# Mutating a minibinder against a bacterial host attachment protein

Target, host attachment protein: MSRNVGLWIDHKKANIVFVMDKKVEQKLIKSNVEKQLGRFDGIRSTSPYESHLVPADDRQERDFQGHLDIYYDEVISCIHDAESILIFGPGEAKDQLRKRLEKDKLGGLVVNIETVDKMTDRQIAAKVQQYFKKI

Starting minibinder: DVERFLDELEREFRAGRMTPEKFRREVDRFVRRMRRRPPRRGRREREMHFNLIQFLERQKDYFEYRSRVGGMSGEEFIRIMKRHYMHIRNHYQQ

Predicted complex (target, then binder):
């Protein structure tokens, strides 16, 4: 039983903090989407050798969703046995993760969802420890 | 208030008479009362009110799931639920 979990999450990475009675552990999960986003930013292909065009937007959207699904599965595998889950982050990933947990009937594990900006690893660990501090 | 509601639920769980259907009805009734009487004071109270409603809404399917798959007693479920409430409350009291 009895570990609490909090995580900072966006589409590129999840920084997961596990809080047990006397231990705190931290784990980072990176998404393959990070490489896909970099290719969007750095390359706009009008290559002649792709003249039998497949619309790049549709293929990239399917690849993006597939990578996100794999990424969320990895995150959930780490946190599904927690007693409580605090989710925070700057964008849509926190809500997408919550929806995935709800689809698995685990929505009740989520104690709160918070919008936050970028945070350091230390700030993330401190936030989770403070949230689950015993009174 | 939410603490009194949870204490009443705990008594019913200890008596062994809570079903997923009854739990859903009790939560729905209480949440409807919460929605009718939102706090008018500060932003933190309004945020806490909203988050408590969302928290309570998430518990209905979770209890149904736990009842179906087993491995957690009803008494254990309500104790954990009350602990979650305490974390939420303490967060907004800071």
């Amino acid at each position: 039983m009895s570990r609490n979990v909090g995580l900072w999450i966006d589409h590129k990475k999840a920084n997961i903090v596990f809080v047990m009675d006397k231990k705190v552990e931290q784990k980072l999960i990176k998404s393959n989407v990070e490489k896909q986003l970099g290719r969007f930013d750095g390359i706009r292909s009008t290559s002649p050798y792709e003249s039998h065009l497949v619309p790049a937007d549709d293929r990239q959207e399917r690849d993006f969703q597939g990578h996100l699904d794999i990424y969320y599965d990895e995150v959930i595998s780490c946190i599904h046995d927690a007693e409580s889950i605090l989710i925070f982050g700057p964008g849509e990933a926190k809500d997408q993760l919550r929806k995935r947990l709800e689809k698995d009937k685990l929505g009740g594990l989520v104690v709160n969802i918070e919008t936050v900006d970028k945070m350091t690893d230390r700030q993330i660990a401190a936030k989770v420890q403070q949230y689950f501090k015993k009174i | 208030d939410v603490e009194r509601f949870l204490d009443e639920l705990e008594r019913e769980f200890r008596a062994g008479r809570m079903t997923p259907e009854k739990f859903r009805r009790e939560v729905d009734r209480f949440v409807r009362r919460m929605r009718r009487r939102p706090p008018r004071r500060g932003r933190r109270e309004r945020e806490m009110h909203f988050n408590l409603i969302q928290f309570l809404e998430r518990q209905k399917d979770y209890f149904e799931y736990r009842s179906r798959v087993g491995g957690m007693s009803g008494e254990e479920f309500i104790r954990i639920m009350k602990r979650h409430y305490m974390h939420i409350r303490n967060h907004y009291q800071q």

All structures and binding effects here come from computation, not from experiment.

## 1. What do M48Y, Q54R, R58G and I80R do together?

Prediction: They weaken binding greatly, and the starting design remains the parent. In binder helix 3, Met48 and Gln54 make no lasting contacts, while Arg58 lies against target Gly107 and Val110 and hydrogen-bonds to the Val110 backbone. Ile80, in helix 4, touches target Glu83. The variant has no reliable placement. Losing Arg58's side chain is a plausible cause, but no mutation is isolated.

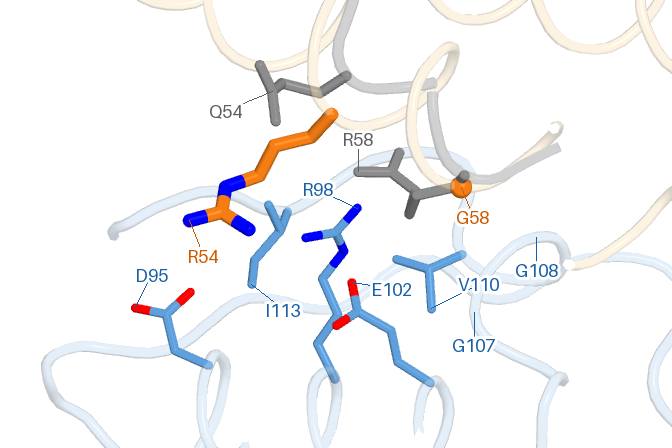
R58G and Q54R near target Glu102, Gly107 and Val110, with old side chains gray, new ones orange and target residues blue. Throughout, dashed lines are the polar contacts of just the one model drawn; the text counts only contacts that most of the models share.

## 2. How does the combination R58N, I80R, H87L and H91N fare?

Prediction: It is deleterious. Asn58 touches target Glu102 and Gly107 but loses the Val110 backbone bond. In helix 4, Arg80 adds a bond to the target's Glu83 backbone, Leu87 keeps target Phe132 and adds Ile135, and Asn91 stays against Tyr131. Binder Gln59 and Gln94 also lose contacts, so the blame cannot be assigned.

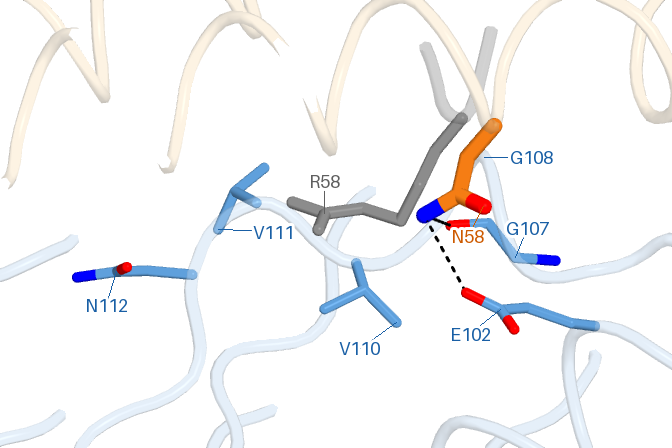
R58N with target Glu102, Gly107 and Val110.

## 3. What happens with N90S?

Prediction: Affinity falls. Asn90, in helix 4, has no persistent partner, and serine only grazes target Ile135. The cost may be indirect: binder Gln59 stops resting on target Gly108, and binder Gln94 loses its hydrogen bond to Gln130.

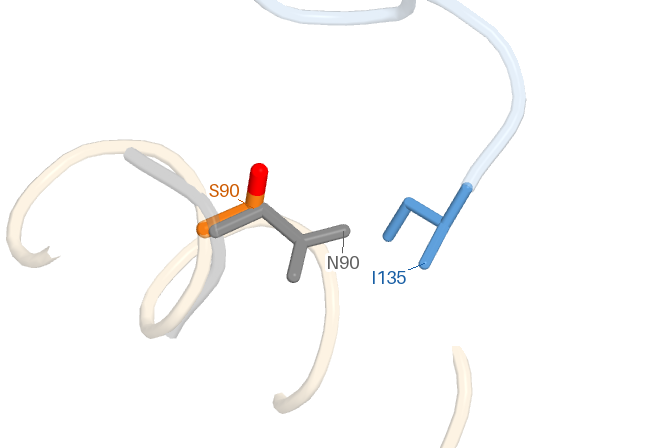
N90S beside target Ile135.

## 4. What does R83K change?

Prediction: It is expected to hurt. Both arginine and lysine at this helix 4 position form a salt bridge with target Glu83, so the contacts do not explain the drop. Arginine's broader charged group may hold the carboxylate better.

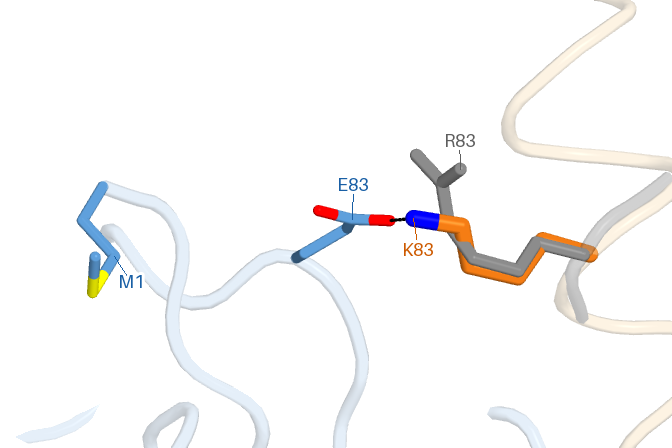
R83K with target Glu83 and Met1.

## 5. What is the effect of F55L?

Prediction: Affinity rises sharply, and this variant becomes the parent. Phe55, in helix 3, only brushes target Val110, whereas leucine settles against Val111. Binder Arg58 gains a bond to the Val111 backbone and His87 reaches target Tyr131, though Asn51 loses its bond to Asn112. The swap seems to seat both helices better.

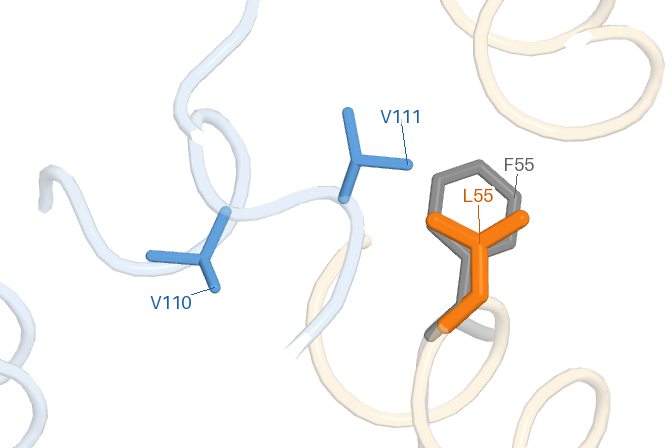
F55L beside target Val110 and Val111.

## 6. What follows from N51Q, R58Q, R83D and I88M?

Prediction: The set is strongly deleterious, with no dependable bound structure. In the parent, Asn51 touches target Asn112, Arg58 bonds to the Val110 and Val111 backbone, and Ile88, in helix 4, contacts Val111. R83D replaces a salt bridge with an acid facing target Glu83. Repulsion is plausible, but its share is unknown.

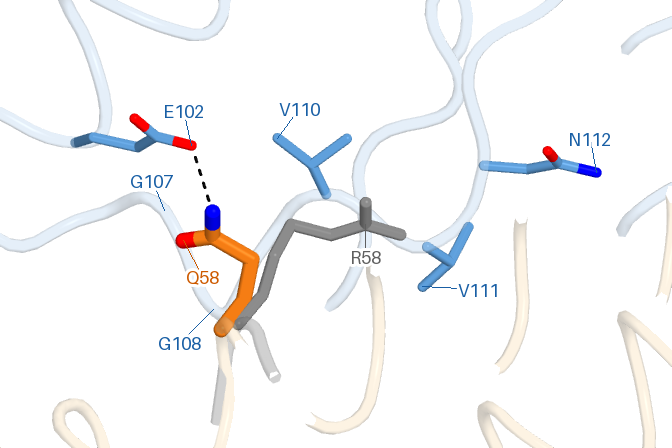
R58Q with target Gly107, Val110 and Val111.

## 7. How does Q59R affect the interface?

Prediction: Binding weakens severely. Gln59, in helix 3, hydrogen-bonds to the backbone of target Gly108. With arginine, the complex cannot be modelled confidently, suggesting that a longer, charged side chain fits poorly here.

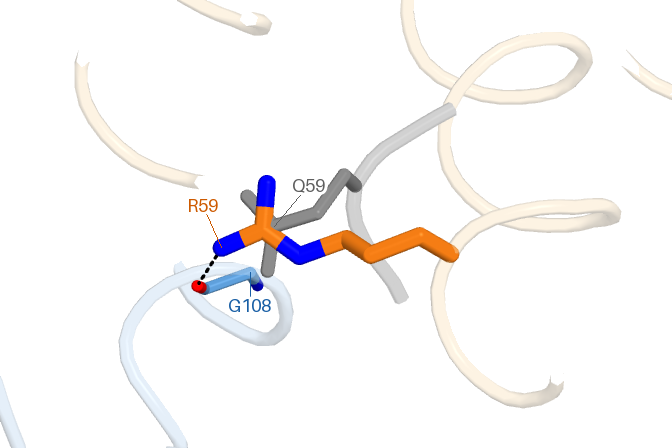
Q59R beside target Gly108.

## 8. What does R58W do?

Prediction: Affinity drops steeply. Tryptophan contacts target Arg98, Val110 and Ile113 and hydrogen-bonds to Glu102, but gives up arginine's bonds to the Val110 and Val111 backbone. Binder Leu55 loses Val111, and His87 trades target Tyr131 for Ile135. Extra bulk apparently cannot replace those backbone bonds.

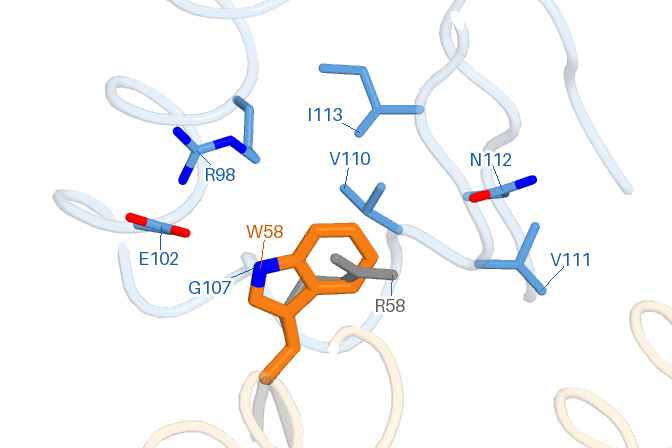
R58W among target Arg98, Glu102, Val110 and Ile113.

## 9. What about Y65V, R83L, H84E and H87Q?

Prediction: They are expected to hurt badly, and no trustworthy pose emerges. The parent's Tyr65 rests on target Lys105, its Arg83 pairs with Glu83, and its His87 meets Tyr131 and Phe132. Binder His84 bonds to target Ser84 and the Glu83 backbone while touching Leu109 and Val111. Glutamate there may repel target Glu83, though any of the mutations could contribute.

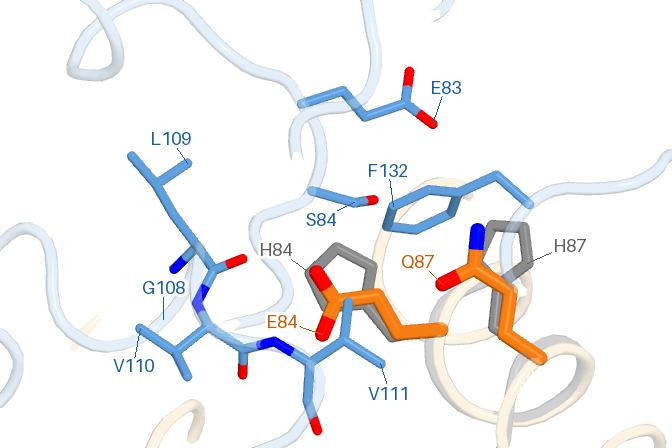
H84E and H87Q, laid onto the parent's pose, near target Glu83, Ser84 and Phe132.

## 10. How does R58Q fare alone?

Prediction: It is highly deleterious. Glutamine touches target Gly107 and bonds to Glu102 instead of the Val110 and Val111 backbone. Binder Tyr65 gains target Leu106, but Asn51, Leu55 and Ile88 all lose contacts. As with tryptophan, bonding to Glu102 seems a poor substitute.

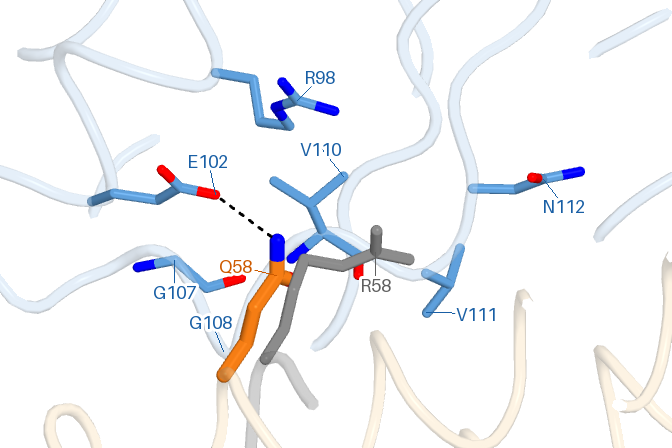
R58Q with target Glu102, Gly107, Val110 and Val111.

## 11. What happens with Y62D?

Prediction: Binding is much weaker, with no credible placement on the target. Tyr62, in helix 3, covers target Leu106, Gly108 and Leu109. A short, charged aspartate is probably a poor match for this nonpolar patch.

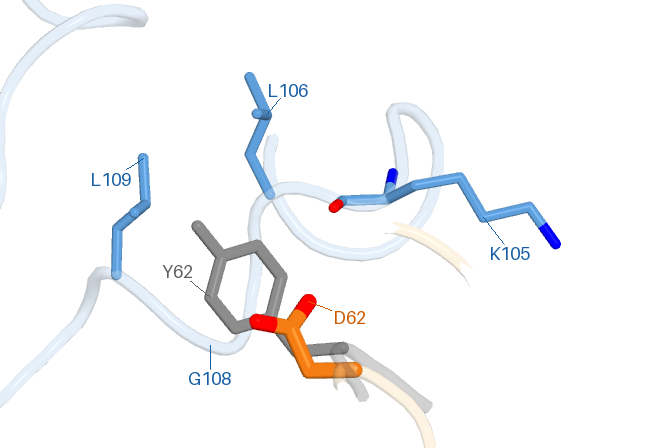
Y62D facing target Leu106, Gly108 and Leu109.

## 12. What does N51Q do alone?

Prediction: It is neutral, and the parent stays. The longer amide, in helix 3, keeps contact with target Asn112 and adds a hydrogen bond to it. Binder Leu55 loses Val111, however, which may cancel the gain.

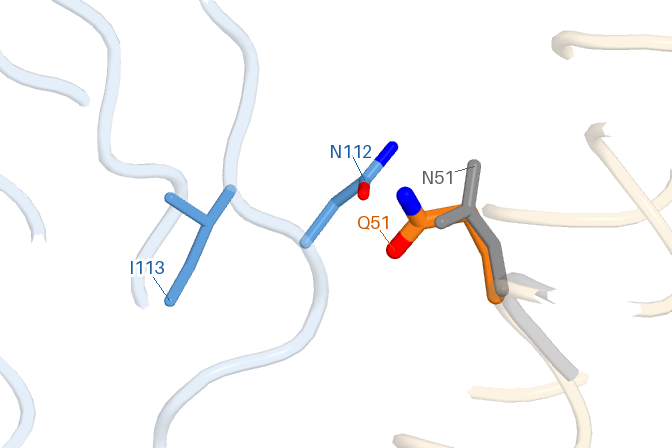
N51Q beside target Asn112 and Ile113.

## 13. What is the effect of H84R?

Prediction: It strengthens binding, giving a new parent. Arginine, in helix 4, keeps histidine's bonds to target Ser84 and the Glu83 backbone and adds one to the Gly108 backbone. Bridging these backbone sites appears to outweigh the lost contact with Leu109 and Val111.

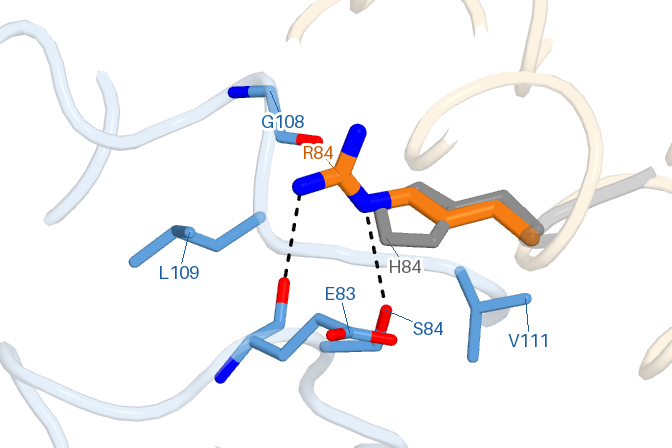
H84R among target Glu83, Ser84 and Gly108.

## 14. What does Y65Q change?

Prediction: Affinity falls. Glutamine in this helix 3 position still touches target Lys105, so the contacts leave the result unexplained. A flat ring may simply cover lysine's hydrocarbon stem better.

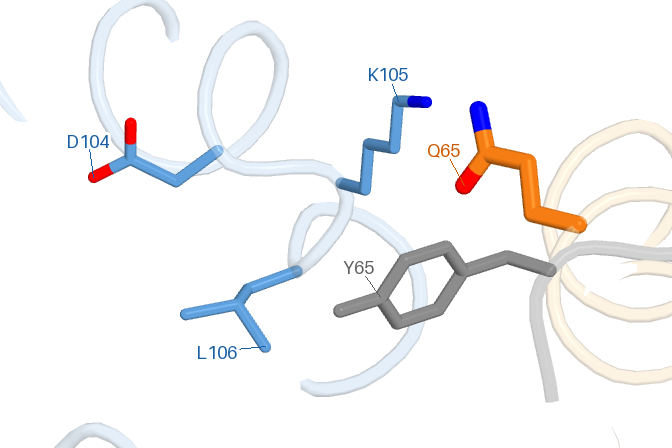
Y65Q beside target Lys105 and Leu106.

## 15. How does H91M fare?

Prediction: It is deleterious. Methionine, in helix 4, keeps histidine's contact with target Tyr131 and adds Gln130, while binder Arg84 gains Val111. These additions do not account for a decline; perhaps a polar ring suits Tyr131 better than a flexible chain.

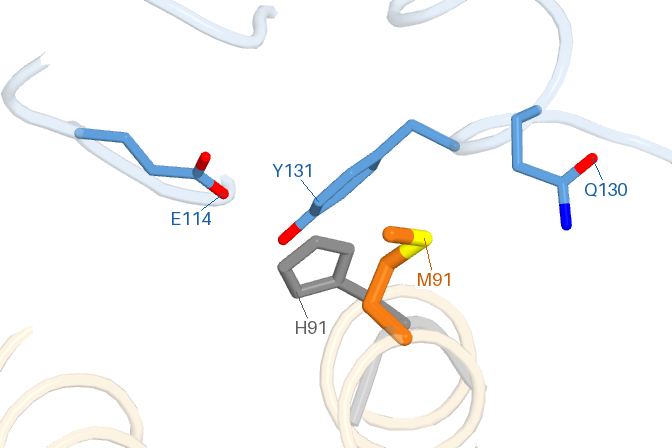
H91M with target Glu114, Gln130 and Tyr131.

## 16. What do L55W, R84Q, M86E and N90H do together?

Prediction: They are beneficial and are carried forward. Trp55 only skims target Val110 and Val111. Gln84 keeps the Glu83 and Gly108 backbone bonds, dropping target Ser84 but touching Val111. In helix 4, Glu86 gives up methionine's contact with target Ile135, and His90 grazes Gln130.

Binder Asn51 now bonds to the Val111 backbone, Arg58 shifts its Val111 backbone bond to Gly107, and Gln59 regains its packing against Gly108. This rearrangement may explain the gain, but no single mutation can be credited.

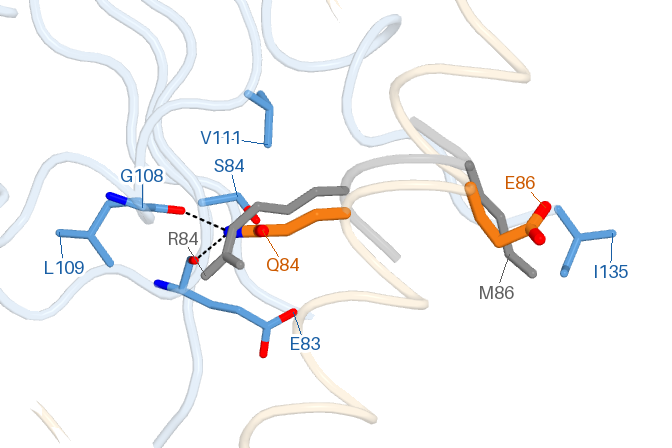
R84Q and M86E with target Glu83, Gly108, Val111 and Ile135.

## The resulting design

Variant 16 is the best overall. It differs from the start by F55W, H84Q, M86E and N90H, and is predicted to bind far more strongly, with a confidently modelled interface.

Its sequence: DVERFLDELEREFRAGRMTPEKFRREVDRFVRRMRRRPPRRGRREREMHFNLIQWLERQKDYFEYRSRVGGMSGEEFIRIMKRQYEHIRHHYQQ

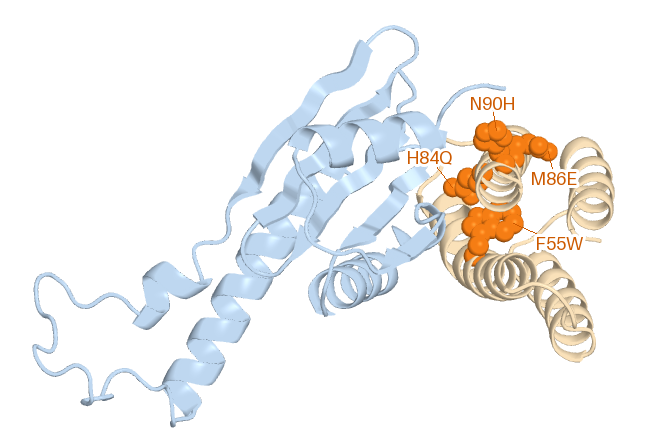
The whole final complex, with the target pale blue, the binder pale orange and side chains that differ from the start as orange spheres.

## What this target wants from a binder

The predictions favor hydrogen bonds to the target's backbone from Gly107 to Val111 and at Glu83. On the binder, that means arginine at 58, glutamine at 59, and a donor such as arginine or glutamine at 84. Position 51 accepts either asparagine or glutamine beside target Asn112.

Around these bonds, they favor binder Tyr62 over the target's Leu106 and Leu109, Tyr65 against Lys105, and Arg83 paired with Glu83. Binder His87 and His91 line target Tyr131, and Ile88 meets Val111, although 87 and 88 are never changed alone. At 55, leucine is expected to beat phenylalanine, while tryptophan is supported only in combination.

They disfavor replacing Arg58, putting arginine at 59, removing the rings at 62, 65 and 91, and using lysine at 83 or serine at 90. Acids facing target Glu83 also look risky, though that evidence comes only from combined mutations.